Side-chain changes in a minibinder for a Uma2 family endonuclease

The target is a Uma2 family endonuclease from Sedimentibacter, possibly a single domain of it.

Target sequence: MSEIQDKKHITINEFYKIDFEDGFIYELIDGIVCMSKPNIEHQRISGKIIRKFGDYFDNTECEPLQEIEVKLKEDILVPDISVICDDSNFSEQRYNGAPTIVLEILSPSTTHTDLFTKLYKYEVSGVNEYWIISPKGRTVTIHNFKERTVTVYDETETAKSEIFDGLELKLTDIF

Starting binder, 78 residues: MEYKVEVEEVDEEVKEIPVKSDLDNEEYEAVLVPFDPDEDDPEDFIGDDPDAVLVPLRLLTADGEYRPYALILKKKKV

Backbone model:
């Protein structure tokens, strides 16, 4: 059991008022501020994926974006990659609502408790697909929340979206 | 060929495990355990094993509720 009881619970409005230190990513999850800093391997993988997604979504109504703030009810999350297909939900600083695809790349600092919490929050918010990239395991897991299925791909395979025909990641290209 | 991963520690209350994979059950071991976010630390299930992968799931149980489970995948040692 962690020392969760020592952490201060704050509101979104209080979160927006904090003068955060540069160079880190900050999320607000169930009133708790979570800080992270992606390592080089994480950034390398993210860069390869965004290039593939960018090529696919070019000249479409959807766009893949890296590390944008996503407001889900009283939470602020920062997915590694978000595919946004409805630009009417942007405010000046963030996207207000569920992206069509959310993709997270695990790092050594990612707690598995955060992973379960994010799975729940993305599902109930209306995300269609949630992609979990495991550099350690060299796997990709895709949750299809609409069909309520989960597909696991190992490093020899090509991960495929079920909602965007032809959106694929050949895993030997990213691991 | 499409495999459903064989799970060694199936909770009797789970109605189905909707996981798709081409992973061969002769190459992978799979263990399904209920996850309690207030009590469990997923690192205790996989430790330092470099070949272990935790797949987070929300599975339908007999009481009609979706509950968190961890699917632990490990490559079998040769």
């Amino acid at each position: 059991m962690s020392e969760i009881q020592d952490k201060k619970h704050i509101t979104i409005n209080e979160f927006y008022k904090i003068d955060f230190e540069d160079g880190f990513i900050y999320e607000l999850i169930d009133g708790i501020v979570c800080m992270s800093k992606p390592n080089i391997e994480h950034q390398r993988i993210s860069g390869k994926i965004i290039r593939k997604f960018g090529d696919y979504f070019d000249n479409t109504e959807c766009e893949p974006l890296q590390e944008i703030e996503v407001k889900l009810k009283e939470d602020i999350l920062v997915p590694d990659i978000s595919v946004i297909c409805d630009d009417s939900n942007f405010s000046e600083q963030r996207y207000n609502g569920a992206p069509t695809i959310v993709l997270e790349i695990l790092s050594p600092s990612t707690t598995h408790t955060d992973l379960f919490t994010k799975l729940y929050k993305y599902e109930v918010s209306g995300v269609n697909e949630y992609w979990i990239i495991s550099p350690k395991g060299r796997t990709v897991t895709i949750h299809n929340f609409k069909e309520r299925t989960v597909t696991v791909y190992d490093e020899t395979e090509t991960a495929k979206s079920e909602i965007f025909d032809g959106l694929e990641l050949k895993l030997t290209d990213i691991f | 060929m499409e495999y459903k991963v064989e799970v060694e520690e199936v909770d009797e209350e789970v109605k189905e495990i909707p996981v798709k994979s081409d992973l061969d059950n002769e190459e992978y071991e799979a263990v399904l355990v209920p996850f309690d976010p207030d009590e469990d630390d997923p690192e205790d299930f996989i430790g330092d094993d470099p070949d272990a992968v935790l797949v987070p799931l929300r599975l339908l149980t007999a009481d009609g509720e979706y509950r968190p489970y961890a699917l632990i995948l490990k490559k079998k040692k040769v």

None of these binders has been made or assayed, so every structure and outcome is a computed prediction.

1. The first step applies K20Y + Y69M to the parent, meaning the best design so far, here the starting binder. Its loop residue Lys20 lies against target Thr149 and Thr151, forms a salt bridge with Glu162, and makes backbone hydrogen bonds with Val150 and Val152; its Tyr69 only grazes target Phe116. The variant badly underperforms in silico and has no reliable binding position. Tyrosine cannot supply the salt bridge, but either change could be responsible.

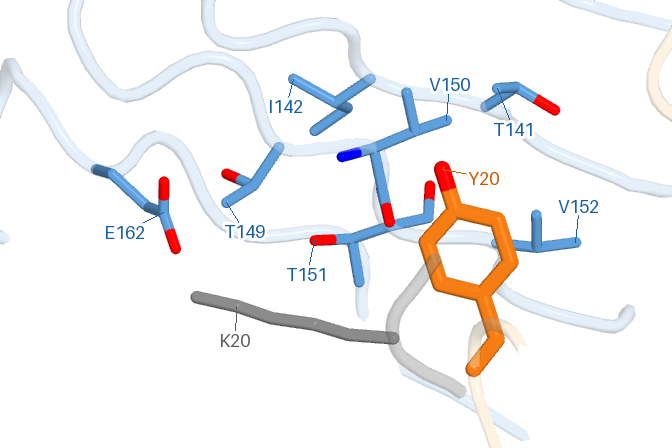
K20Y is overlaid on the parent's pose near target Thr149, Thr151 and Glu162, with the old side chain gray, the new one orange and the target blue. These views use one predicted model apiece and draw its polar contacts as dashes; the text counts only contacts that most of the models share.

2. In E43A + V55F, the binder's helical Glu43 brushes target His112, and its strand residue Val55 lightly meets target Thr141, Val150 and Val152. The pair is predicted to be severely damaging, leaving the placement uncertain. A phenyl ring may crowd the space around position 55, although the changes are not separated.

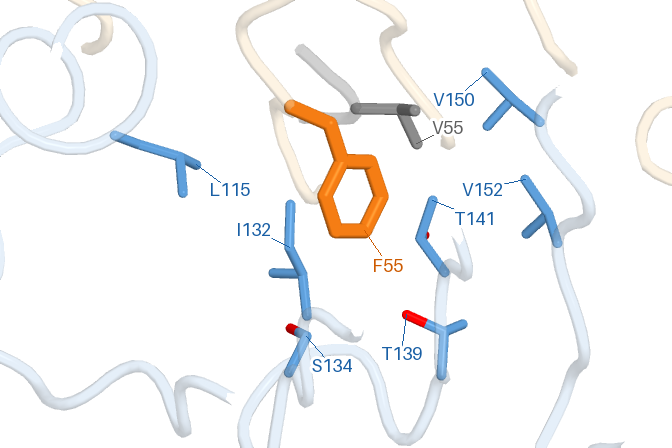
V55F is overlaid on the parent's pose beside target Thr141, Val150 and Val152.

3. P56F replaces a proline in the binder's second strand that nestles among target Leu115, Phe116, Leu119 and Ile132, its backbone hydrogen-bonded to His143. By the model, this variant is far less likely to bind, and no convincing complex emerges. The hydrophobic pocket probably suits proline's compact ring and constrained backbone.

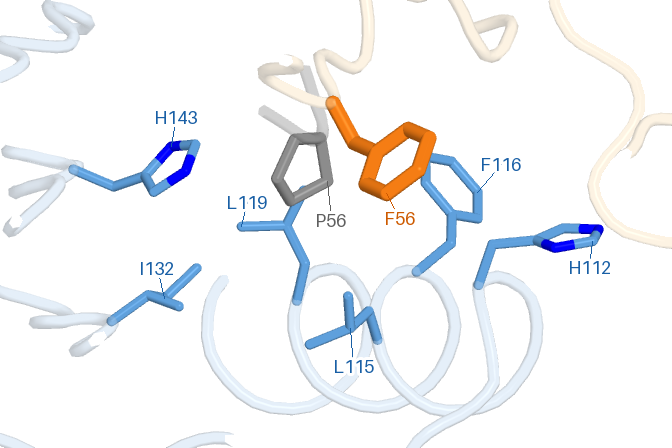
P56F is shown with target Leu115, Phe116, Leu119, Ile132 and His143.

4. Next door, L57N alters a binder leucine resting against target Val150. The change is predicted to be highly damaging, with no dependable docking. Asparagine is a similar size but polar, so the contact likely depends on hydrophobicity.

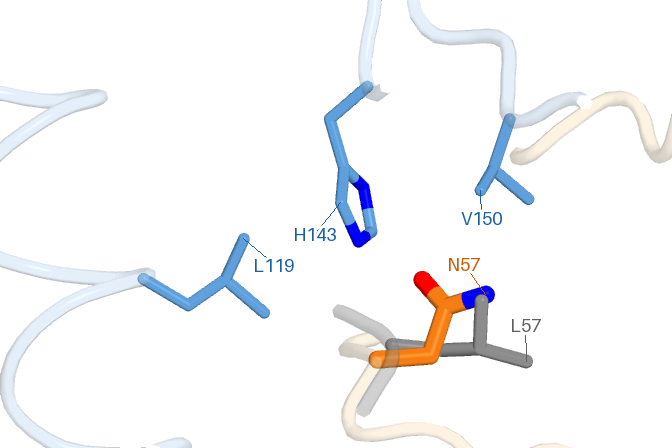
L57N appears with target Leu119, His143 and Val150.

5. V55T returns to the binder valine at the edge of target Thr141, Val150 and Val152. It underperforms the parent by a wide margin in silico, and its position is unresolved. Threonine keeps the branched shape but exchanges a methyl for a hydroxyl, which suggests that this site needs to stay nonpolar.

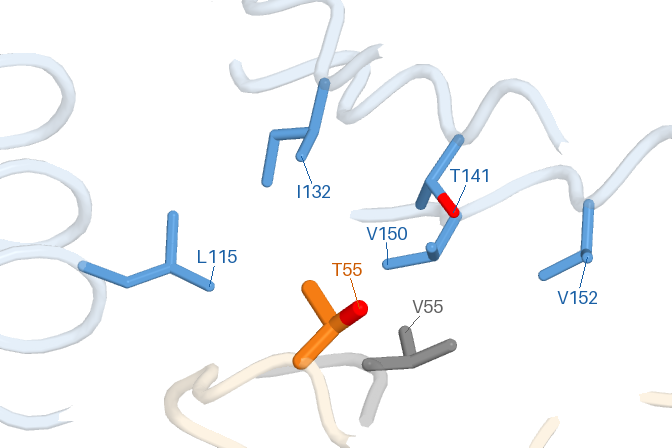
V55T is superimposed on the parent's pose near target Thr141, Val150 and Val152.

6. V5L + F35Y changes two binder loop residues: Val5 has no persistent target contact, and Phe35 leans on target Phe116. The variant outperforms in silico and becomes the parent. Tyr35 keeps the ring contact and adds a hydrogen bond to target Thr113, while Leu5 still makes no lasting contact. The hydroxyl is a plausible explanation, though neither change is tried alone.

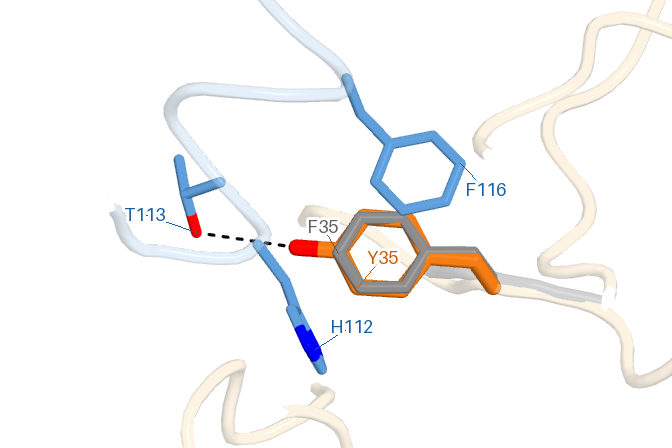
F35Y is shown beside target His112, Thr113 and Phe116.

7. S21M lengthens a binder loop serine that just reaches target Val152. The result is much less likely to bind, by the model, and cannot be placed with confidence. So faint a contact does not explain the loss; methionine may be too large for the loop.

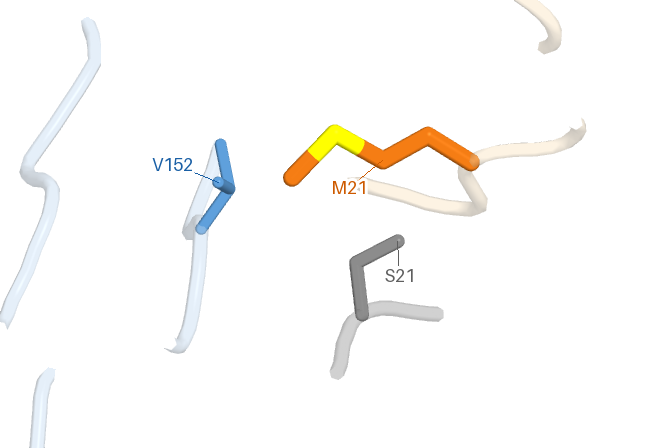
S21M is overlaid on the parent's pose next to target Val152.

8. Y28H + P56I alters binder Tyr28, a first-strand residue hydrogen-bonded to target Asp154, and Pro56, in the pocket formed by target Leu115, Phe116, Leu119 and Ile132. The combination is predicted to be very damaging and gives no trustworthy complex. Together with step 3, it hints that hydrophobicity alone cannot replace proline, but Y28H may also contribute.

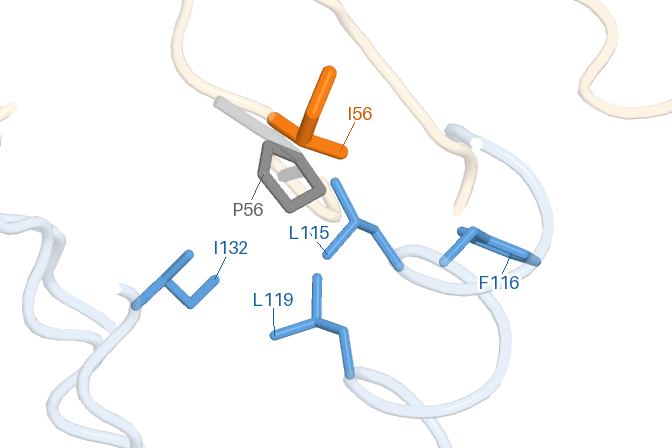
P56I is drawn among target Leu115, Phe116, Leu119 and Ile132.

9. L73Y concerns a leucine in the binder's third strand that skims target Val152. The variant falls far short of the parent in silico, with no settled binding mode. That light contact leaves the cause unclear, though the larger, more polar ring could disturb local packing.

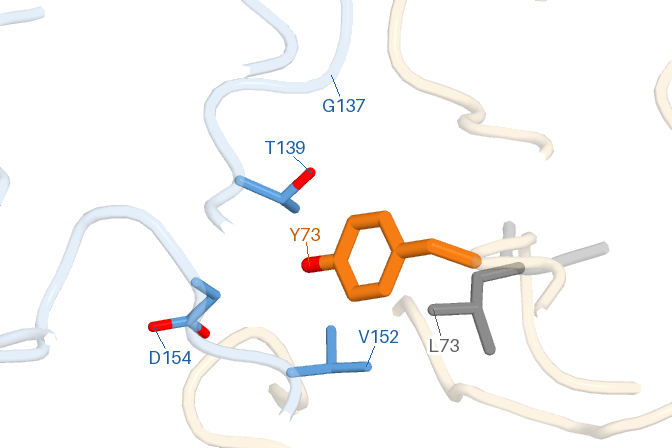
L73Y is superimposed on the parent's pose near target Val152 and Asp154.

10. In V19F + L54P, the binder's loop residue Val19 grazes target Val150 and Val152, while its strand residue Leu54 presses against target His112 and Phe116. By the model, binding becomes far less likely, and the placement is unreliable. Proline lacks a backbone NH and may distort the strand at this point, although V19F could share the blame.

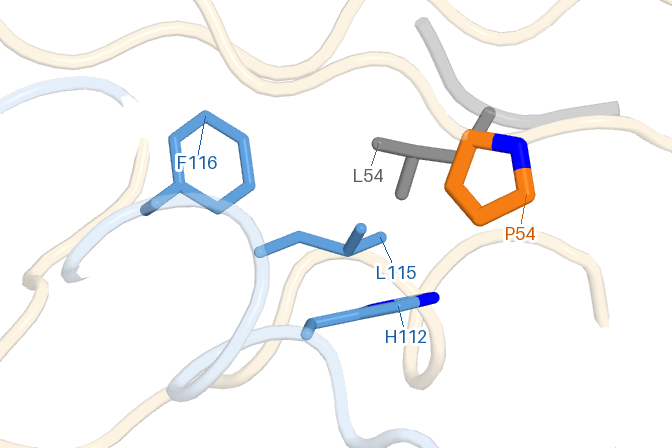
L54P is overlaid on the parent's pose beside target His112, Leu115 and Phe116.

11. Y66F removes the hydroxyl from a third-strand binder tyrosine that both lies against and hydrogen-bonds to target Arg148. The change is predicted to be tolerated, with no clear gain, so the parent stays. Phe66 still meets the arginine, suggesting that the hydrogen bond is dispensable.

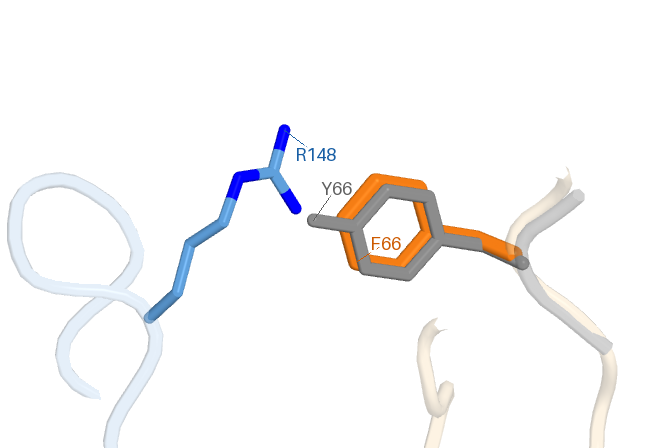
Y66F is shown with target Arg148.

12. P68A changes a proline on the same binder strand, in contact with target Phe116. The variant performs about as well as the parent in silico and is not adopted. Ala68 retains the contact, so a small nonpolar side chain appears sufficient.

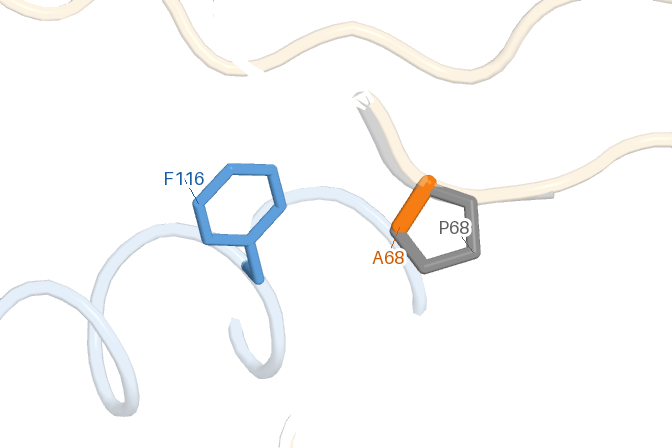
P68A is shown against target Phe116.

13. V19F + L23W enlarges two binder loop residues: Val19, at the fringe of target Val150 and Val152, and Leu23, which rests on target Asp154. This variant is less likely to bind, by the model. It docks differently, with both new rings against the target's Met35. The added bulk may fit the original site poorly while favoring another hydrophobic patch.

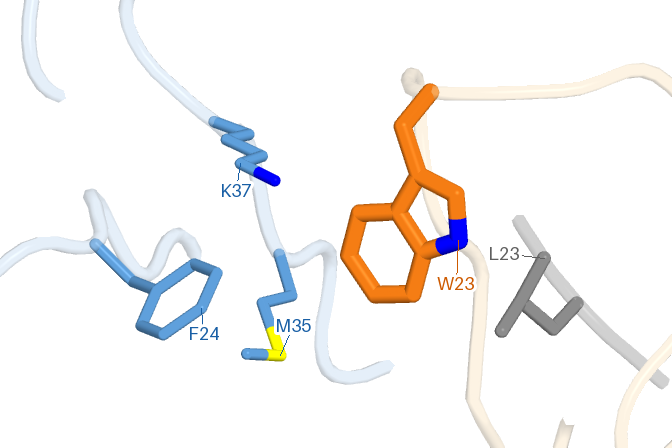
L23W is shown near target Phe24, Met35 and Lys37, with the parent overlaid on the new pose.

14. Y66Q puts a flexible amide in place of the binder ring that contacts and hydrogen-bonds to target Arg148. The change is predicted to be strongly damaging, and no credible complex results. Glutamine can form hydrogen bonds, yet phenylalanine is the tolerated replacement, so the ring probably matters most, perhaps through a cation–π interaction.

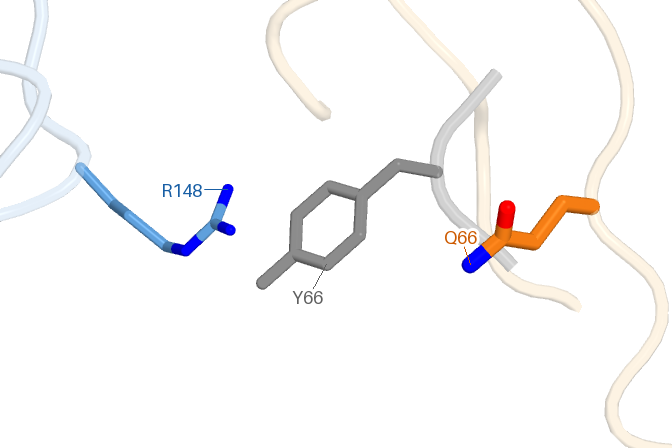
Y66Q is superimposed on the parent's pose beside target Arg148.

15. P42L replaces a proline in the binder's helix that sits against target His112. It outperforms the parent in silico and is carried forward with V5L + F35Y. Leu42 keeps the contact, binder Asp40 now touches and hydrogen-bonds to His112, and binder Tyr35 gains a hydrogen bond to the backbone of target Thr113. Leucine may let the helix and adjoining loop settle more closely onto the target.

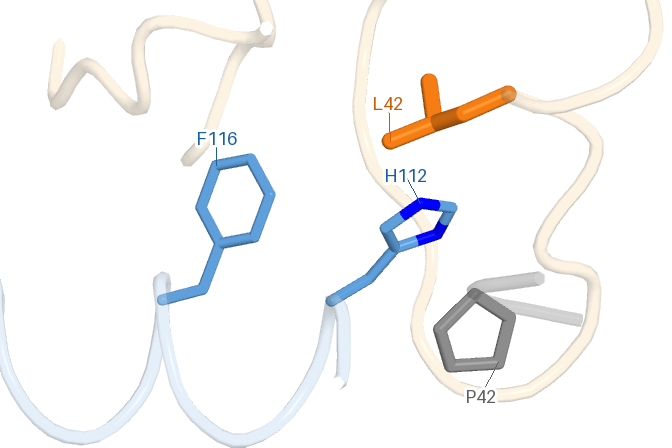
P42L is shown near target His112 and Phe116, with the parent overlaid on the new pose.

16. V7L + V55I changes binder Val7, a loop residue without lasting target contact, and Val55, which brushes target Thr141, Val150 and Val152. The pair is predicted to be tolerated but brings no clear benefit, and the parent is retained. Leu7 makes no steady contact, while Ile55 sits more firmly against Thr141 and Val152. This fits a preference for modest, nonpolar side chains at position 55.

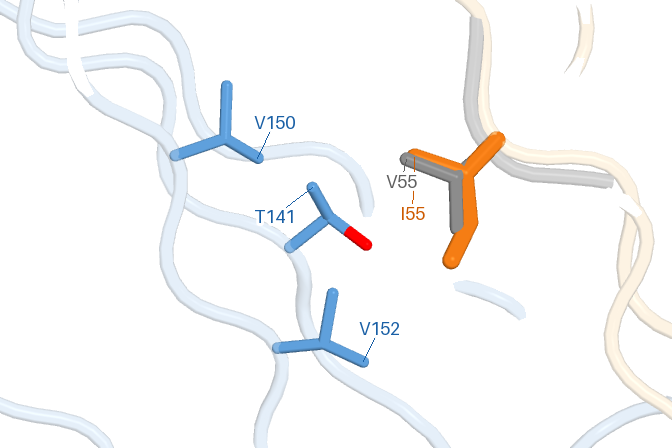
V55I appears with target Thr141, Val150 and Val152.

17. In D51W + L57S, the binder's loop residue Asp51 skims target Lys136 and Gly137, and its Leu57 lies against target Val150. The variant greatly underperforms in silico and has no well-defined position. As in step 4, a polar residue at position 57 probably weakens hydrophobic packing, though the bulky tryptophan may also interfere.

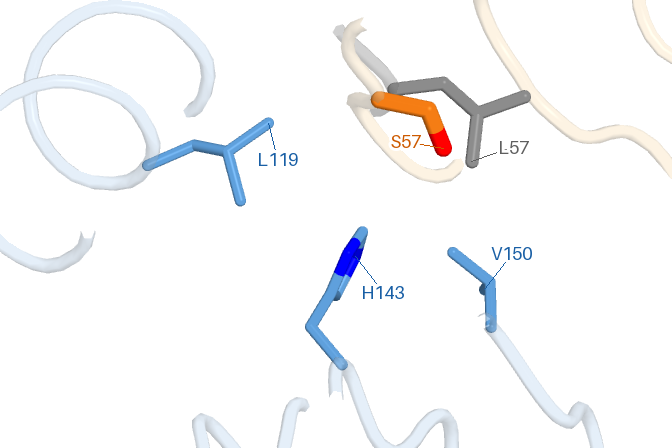
L57S is drawn with target Leu119, His143 and Val150.

18. R58F + A70L alters two binder strand residues. Arg58 runs along target Leu119 and Tyr120 and forms a salt bridge with Glu123, while Ala70 just reaches target Phe116. The variant is far less likely to bind, by the model. Phe58 meets Phe116, Leu119 and Tyr120, and Leu70 presses on Phe116, but the salt bridge is gone, and binder Asp40 and Glu43 lose contact with target His112. The extra hydrophobic contact apparently cannot offset these losses, and the two changes are not separated.

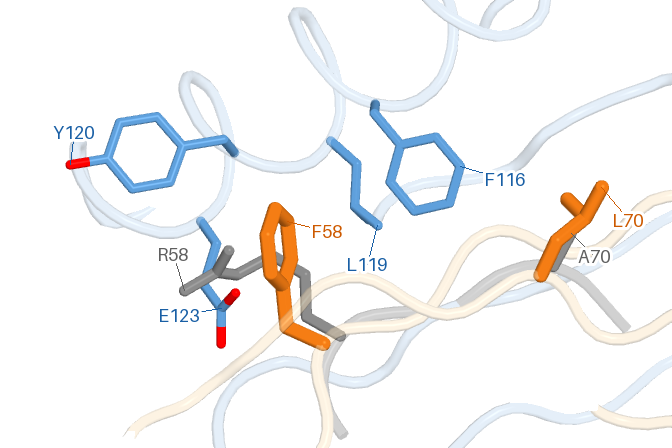
R58F + A70L is shown with target Phe116, Leu119, Tyr120 and Glu123.

The best design is that of step 15, carrying V5L + F35Y + P42L. It far outperforms the starting binder in silico, and its interface is predicted with confidence.

Final binder: MEYKLEVEEVDEEVKEIPVKSDLDNEEYEAVLVPYDPDEDDLEDFIGDDPDAVLVPLRLLTADGEYRPYALILKKKKV

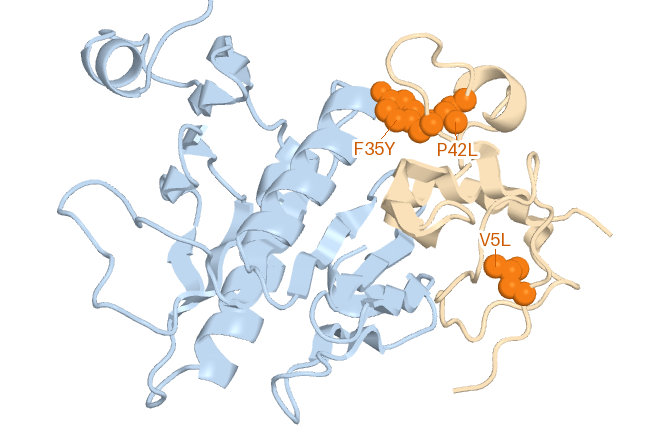
The final complex shows the target in pale blue and the binder in pale orange, with the side chains that differ from the start as orange spheres.

For this target, the predictions favor a binder strand with closely fitted nonpolar side chains: valine or isoleucine at 55, proline at 56 in the pocket of target Leu115, Phe116, Leu119 and Ile132, and leucine at 57 against target Val150. They favor an aromatic ring at binder position 66 beside target Arg148, while position 68 accepts proline or alanine. Around target His112, Thr113 and Phe116, the preferred design has Leu42 and Tyr35, supported by Asp40 and Leu54.

Binder Lys20 and Arg58 seem worth keeping for their salt bridges to target Glu162 and Glu123, although each is changed only alongside another residue. The predictions disfavor polar side chains at binder positions 55 and 57, replacing Pro56 with something larger, and losing the ring at 66. They also warn against added bulk at 21 and 73, and possibly 19 and 23: a light contact does not necessarily mean there is room to spare.